A methionine in a helix of 6-phosphogluconolactonase, here from a Gammaproteobacteria bacterium, marks the site addressed by a 76-residue helical minibinder. All structures and binding effects described below come from computation, and none has been measured.

Target sequence: MLQDSTKKLAFSIVESLNLSINKSNRASLVVSGGSSPIPLFNQLSKEKIDWSKVDILLCDDRVVASNHKHSNEGLVKKELMINFAKDAHYISIKSNPDKIIKLSKPFDVSILGIGLDGHFASLFQNLSNINDALNQDFDEQIIFTDPIGTPKYKRVTMNLSMILNSKRCILLACNKDKLDVVSDGMTNPNLPIHYLLNQDKVNIEIIN

Starting binder sequence: GIAEEVYKALSKLGSSNFKDIALALFMALQEQRRKGKKKLTKEDAKEILNELKEKVPLNEEEIKMIEKVLARYMPR

Predicted complex (target, then binder):
């Protein structure tokens, strides 16, 4: 059952990517790290589309070497950029933020996770200038942070307005504790997820 | 929005399932918007409520509260 729904989601995602490939000769796929997307990454990698026309990029990463166990880049290369998806173009948010800023918008598909503290990407409640970072109408930015989160690392992250500039935005919340955090985010402005749920730019597809 | 109001209303009512109900309602409303629906009709509200009943346990008080909130967002 879970495997079947993950397979359907992966198929739906590549349908969106193919529409953009056919229309504009390129597609963009924004992803998050963590363990939640791994089954989806594996299913996406097995979809037979022209991945050489797909730009894969992270919405956030820890500023560590790509082979570090806490690198989101390392995870994406290990779990997504395999099988047919090995041909995709990876754009590093930490090494090439200018390329992401200049990339055609809206992004075709963005896939987000959620932390138990209500953060998404690296938009933690205690981030400096968090109010600007969570303002849906602020200029699109990529932010390099001081050490933050658990585990505590310097991070690089898209702000909310950049994430929202997506044709599809998918939020993975694959257990009860995370689903409760999403529900609490509907009313609690101290949870960063509140601002992802309460905006008028893009529908949020919640996957449980 | 609607899901936020239901969250608050059911929490105040003492519902033990208010988080699950509010979330299921949010997801149902997002699916309606994905299908291109811009207005909440009486038929849409019925469909949403039936979907909720399939996904989460609802008692009579919870159903009445959800219906009351939905009614505020329907055209007259």
């Amino acid at each position: 059952m879970l495997q079947d729904s993950t397979k359907k989601l992966a198929f739906s995602i590549v349908e969106s990517l193919n529409l953009s490939i056919n229309k504009s000769n390129r597609a963009s796929l924004v992803v998050s790290g963590g363990s939640s997307p791994i089954p989806l990454f594996n299913q996406l990698s097995k979809e037979k589309i022209d991945w050489s026309k797909v730009d894969i990029l992270l919405c956030d990463d820890r500023v560590v070497a790509s082979n570090h166990k806490h690198s989101n880049e390392g995870l994406v290369k290990k779990e997504l950029m395999i099988n047919f998806a090995k041909d995709a173009h990876y754009i590093s948010i930490k090494s090439n933020p200018d390329k992401i800023i200049k990339l055609s918008k809206p992004f075709d598909v963005s896939i987000l996770g959620i932390g138990l503290d209500g953060h998404f990407a690296s938009l933690f409640q205690n981030l400096s200038n968090i109010n600007d970072a969570l303002n849906q109408d602020f200029d699109e930015q990529i932010i390099f942070t001081d050490p933050i989160g658990t585990p505590k690392y310097k991070r690089v992250t898209m702000n909310l307005s950049m994430i929202l500039n997506s044709k599809r935005c998918i939020l993975l919340a694959c257990n009860k504790d995370k689903l409760d955090v999403v529900s609490d985010g509907m009313t609690n402005p101290n949870l960063p997820i509140h601002y992802l749920l309460n905006q008028d730019k893009v529908n949020i597809e919640i996957i449980n | 929005g609607i899901a936020e109001e239901v969250y608050k209303a059911l929490s105040k009512l003492g519902s033990s399932n208010f988080k699950d109900i509010a979330l299921a309602l949010f997801m149902a409303l997002q699916e309606q918007r994905r299908k291109g629906k811009k207005k909440l009709t009486k038929e849409d509200a019925k469909e949403i409520l039936n979907e909720l009943k399939e996904k989460v346990p609802l008692n009579e008080e919870e159903i009445k509260m959800i219906e009351k909130v939905l009614a505020r967002y329907m055209p007259r």

That methionine, M186, forms a nonpolar patch with the target's L179, L197 and I206, on which L23, F26 and M27 of the binder's second helix rest. The binder's first helix meets the polar S183, D184 and T187. Throughout, residues numbered above 76 belong to the target and the rest to the binder. Each mutant is compared with the reference, the best design so far, which is initially the starting sequence.

Y7L/A22V is predicted to weaken binding severely. In the reference, Y7 lies against the target's S183, D184 and T187 and hydrogen-bonds to D184, while A22 only grazes S183 and M186. Leucine cannot make that bond and valine adds bulk, but the mutant has no reliable pose from which to separate these effects.

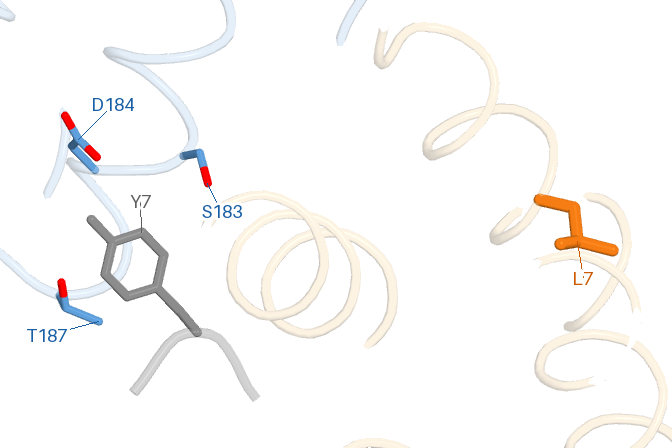
Y7L overlaid on the reference pose near S183, D184 and T187, with the old side chain gray, the new one orange and target residues blue. Dashes in these pictures mark polar contacts in a single prediction; the text follows the consensus of the predictions, so the two can differ.

L23K is expected to reduce affinity sharply, and the binder can no longer be placed with confidence. L23 sits against the target's L179 and M186. A lysine there would bring a charge between nonpolar side chains, probably at a high cost in lost hydration.

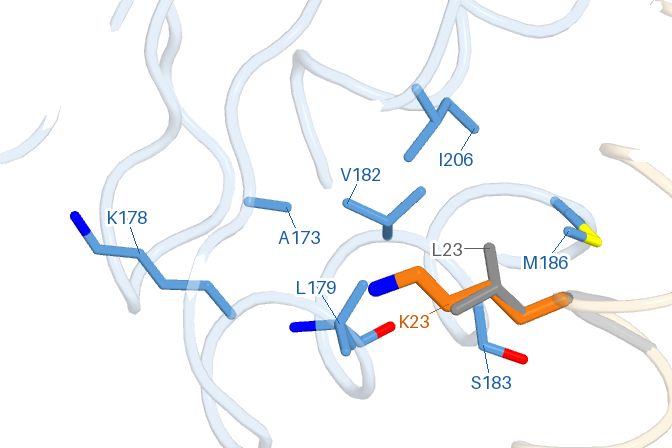
L23K overlaid on the reference pose near L179, V182, M186 and I206.

For A3F/E4H, the prediction is a greatly destabilized complex. Both positions lie in the first helix, where A3 brushes the target's M186 and E4 rests on T187. Two rings may be too much for this space, although the mutant's uncertain placement leaves that a conjecture.

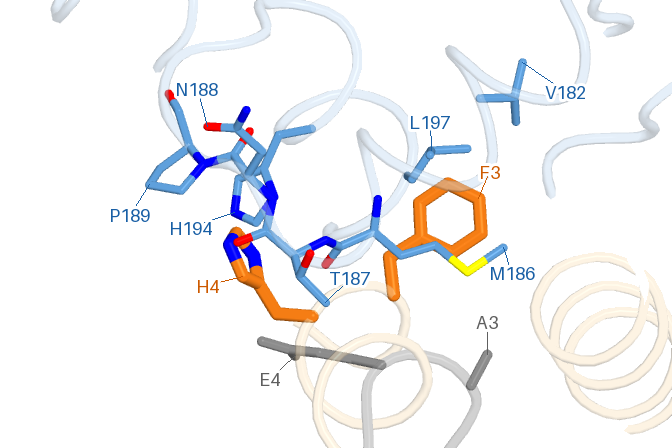
A3F/E4H overlaid on the reference pose near M186, T187, H194 and L197.

K19E/Q30I is predicted to diminish binding greatly, leaving no well-defined complex. K19 forms a salt bridge with the target's D184 and lies against D180, so glutamate would face two like charges. Further along the second helix, isoleucine cannot reproduce the hydrogen bond from Q30 to the I204 backbone. Either change could be responsible.

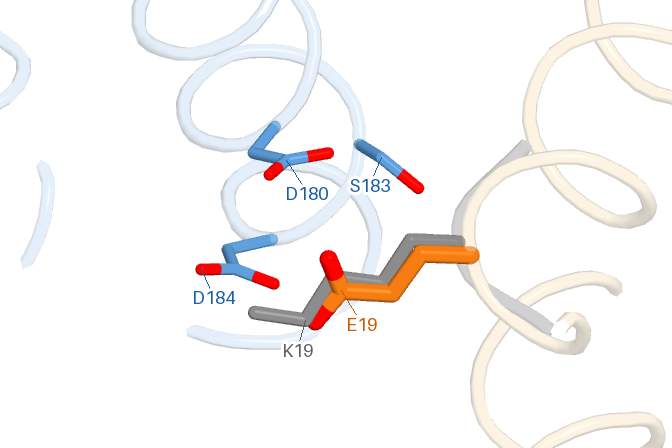
K19E overlaid on the reference pose near D180, S183 and D184.

A large loss of affinity is expected from Y7R. The arginine looks well suited, forming a salt bridge with the target's D184, hydrogen-bonding to S183 and T187, and touching M186. K19, however, stops packing against D180 and D184. The two cations may compete for one acidic patch, but the contacts do not fully explain the loss.

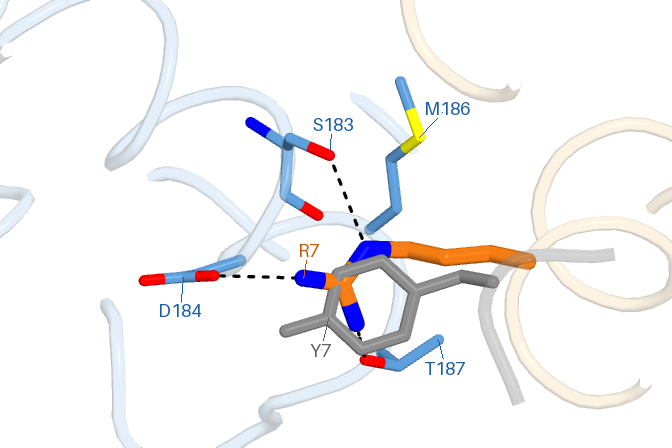
Y7R with target residues S183, D184, M186 and T187.

Y7F/Q30R is predicted to destabilize the complex severely, and no dependable pose emerges. Phenylalanine keeps the ring of Y7 but lacks the hydroxyl that can bond to the target's D184. Arginine puts a longer, charged side chain where Q30 fits against N203 and the I204 backbone. Their separate costs are unknown.

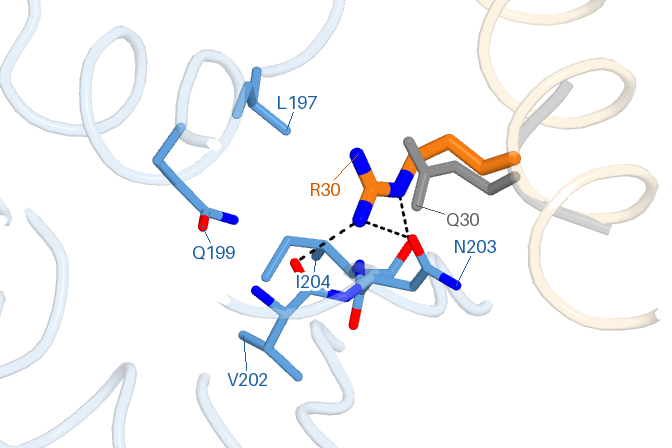
Q30R with target residues L197, V202, N203 and I204.

E4Q is predicted to strengthen binding. Whereas E4 rests only on the target's T187, glutamine also reaches M186 and hydrogen-bonds to N198. The neutral amide can both donate and accept hydrogen bonds, which plausibly helps secure the first helix in this pose. The mutant becomes the reference.

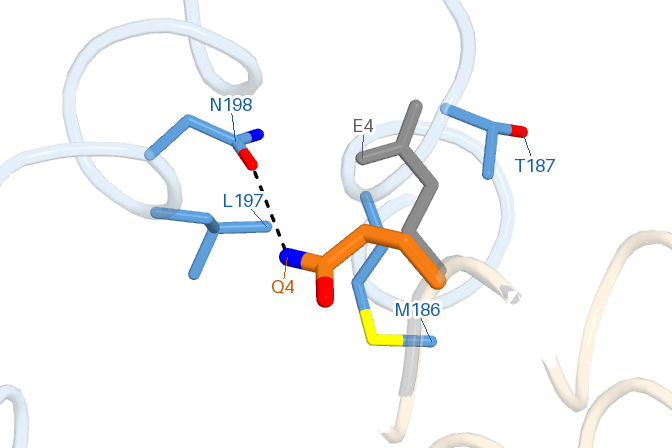
E4Q with target residues M186, T187, L197 and N198.

On this background, Y7G is predicted to diminish binding markedly. Glycine gives up the tyrosine's packing and its bond to the target's D184, and Q4 and K8 lose their hold on T187. Q4 trades its bond to N198 for one to the L197 backbone, and G1 bonds to N198, but these gains apparently fail to compensate.

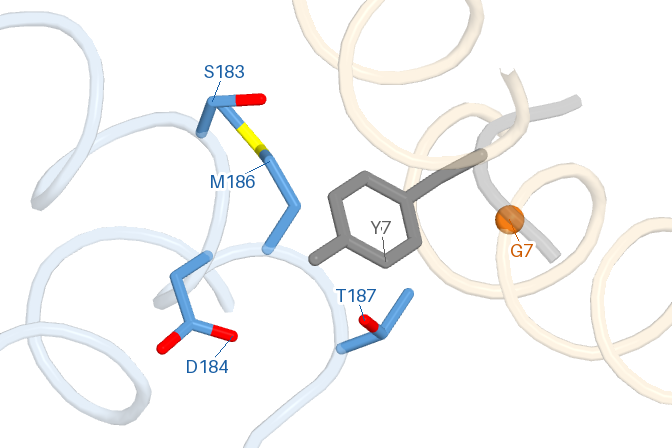
Y7G with target residues S183, D184, M186 and T187.

K19Y/R33L is expected to reduce affinity greatly, with no trustworthy placement of the binder. Tyrosine cannot keep the salt bridge from K19 to the target's D184, while R33 makes only glancing contact with N203 in this reference. The lost charge pair is the likelier cause, though neither replacement is tested alone.

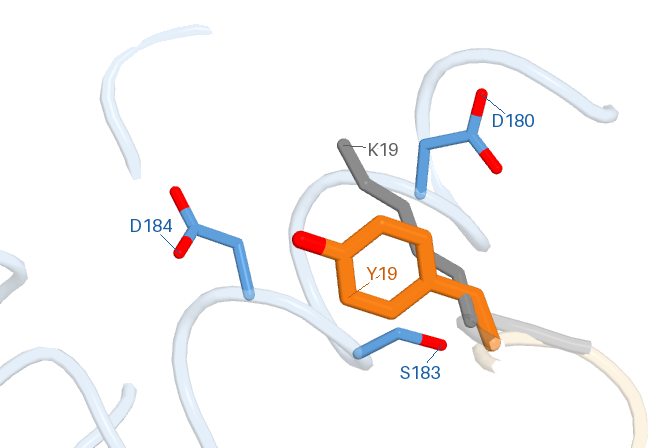
K19Y with target residues D180, S183 and D184.

Q4E/Y7G is predicted to weaken binding, though less than Y7G alone. The tyrosine's contacts again disappear, and the salt bridge from D20 to the target's K176 is lost. Glutamate leaves M186 and T187 to hydrogen-bond with H194, while A22, L23 and F26 gain packing. This rearrangement may cushion the loss of the ring.

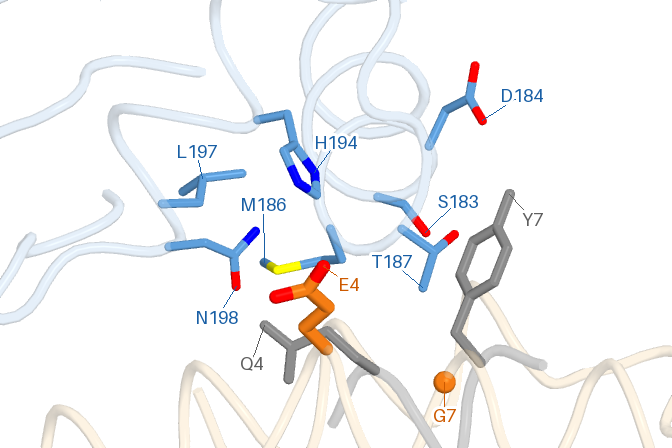
Q4E/Y7G with target residues D184, M186, T187, H194 and N198.

With A3F/Q4L, the complex is predicted to be strongly destabilized, and its geometry is unresolved. Leucine removes the amide that bonds to the target's N198, and phenylalanine again adds bulk beside M186. Both mutants containing A3F fare badly, which suggests crowding, but each also alters position 4.

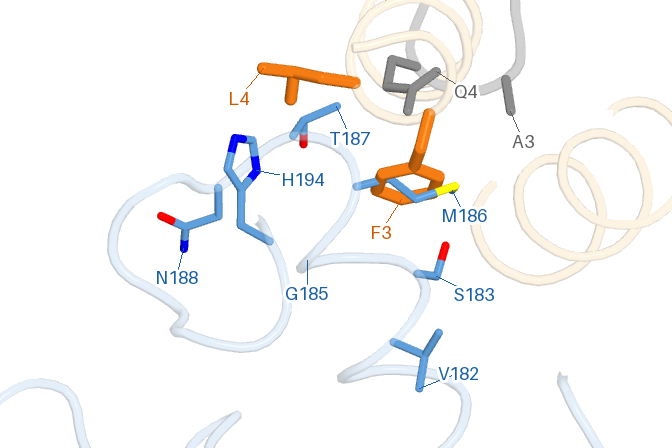
A3F/Q4L overlaid on the reference pose near M186, T187 and H194.

I2M/Q4E is predicted to boost binding. I2 has no steady target contact, and methionine only skims N198, but the start of the helix now sits differently. The E4 backbone hydrogen-bonds to the target's M186 backbone and to N198, G1 also bonds to N198, and A3 packs against M186 and L197. Y7 lets go of S183 and D184. The gain thus seems to come from how the main chain is seated. This mutant becomes the reference.

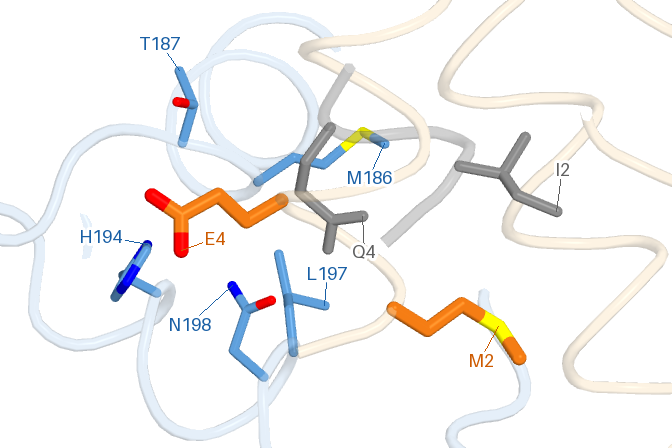
I2M/Q4E with target residues M186, T187, H194, L197 and N198.

E4R/L23T is predicted to weaken binding substantially. Arginine retains both backbone bonds of position 4 and adds a hydrogen bond to the target's H194. Threonine still touches L179 and bonds to S183, but loses the leucine's contact with M186. Poorer nonpolar packing would agree with the L23K result, although the arginine may also contribute.

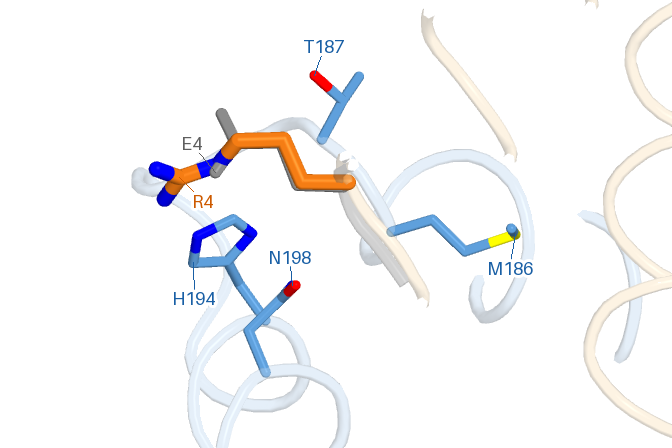
E4R with target residues M186, T187, H194 and N198.

K38P is predicted to leave binding essentially unchanged, so the reference stands. Neither side chain makes lasting contact with the target, and this binder loop evidently accommodates the rigid proline.

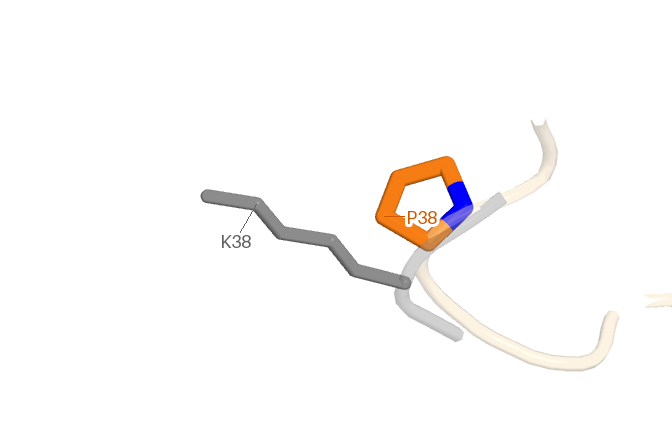
K38P, with no target residue close enough to draw.

No appreciable change in affinity is expected from K12E, which is not retained. Although it reverses a charge on the first helix, neither lysine nor glutamate engages the target from this position.

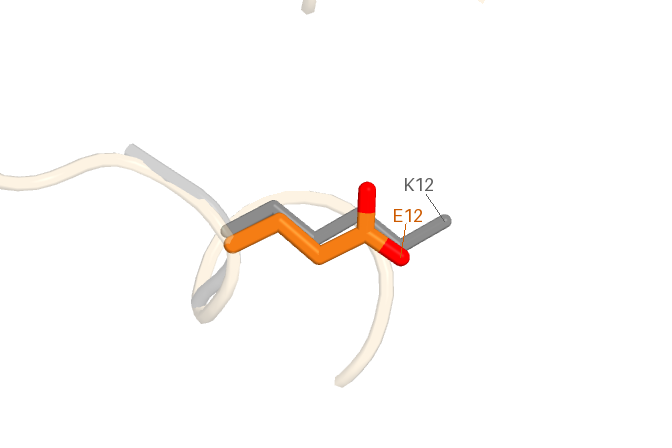
K12E, with no target residue close enough to draw.

Y7G/L70I is predicted to have little effect on the stability of the complex, and the reference is kept. Position 70, in the fourth helix, has no steady target contact, while glycine loosens the packing of position 7 against M186 and T187. Y7 may matter less now that it has left D184 and the start of the helix is anchored, though compensation by L70I cannot be excluded.

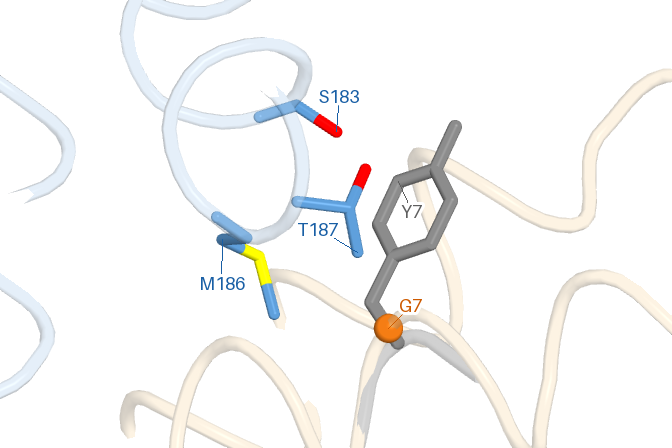
Y7G with target residues S183, M186 and T187.

G1L is predicted to diminish binding. The glycine's backbone bond to the target's N198 gives way to faint leucine contacts with L197 and Q199. M2 and A3 gain contacts nearby, but E4 loses its backbone bond to M186, D20 its salt bridge to K176, and F26 its packing on L197. The added bulk appears to shift the whole binder.

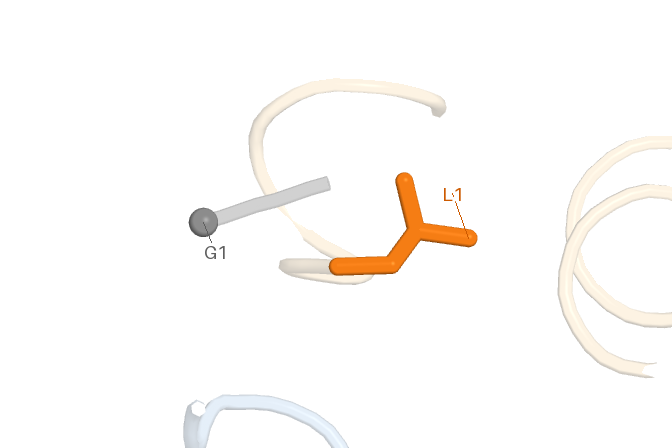
G1L, with the old binder laid onto the new pose and no target residue close enough to draw.

The best design overall is the I2M/Q4E mutant, which has a confidently modelled interface and is predicted to bind far more strongly than the start. Because Q4E reverses E4Q, its only net replacement is I2M. The methionine's own slight contact does not explain that gain, so its effect is presumably indirect.

Final binder sequence: GMAEEVYKALSKLGSSNFKDIALALFMALQEQRRKGKKKLTKEDAKEILNELKEKVPLNEEEIKMIEKVLARYMPR

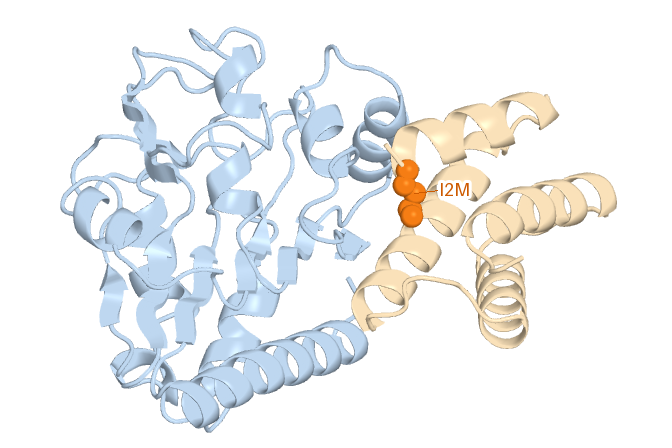
The final complex, with the target pale blue, the binder pale orange and the side chain that differs from the start as orange spheres.

For this target, the predictions favor a binder that surrounds M186 and the neighboring L179, L197 and I206 with nonpolar groups. Leucine at position 23 has the most direct support, and A3, V6, F26 and M27 complete the patch. The first helix is best anchored through backbone bonds to M186 and N198, with glycine at position 1, methionine at 2, probably a small residue at 3, and glutamate at 4 alongside that methionine. Tyrosine is the safest choice at 7, particularly when this anchor is absent.

Around the rim, the modelled interface pairs K19 with the target's D184, D20 with K176 and R34 with E205, while Q30 bonds to the I204 backbone. The evidence for keeping these comes only from contacts or paired replacements. The predictions argue against a charge at 23, bulk at 1 and arginine at 7, and more tentatively against a ring at 3 or loss of the positive charge at 19. Positions 12 and 38 appear tolerant, but offer no predicted gain from the replacements tried.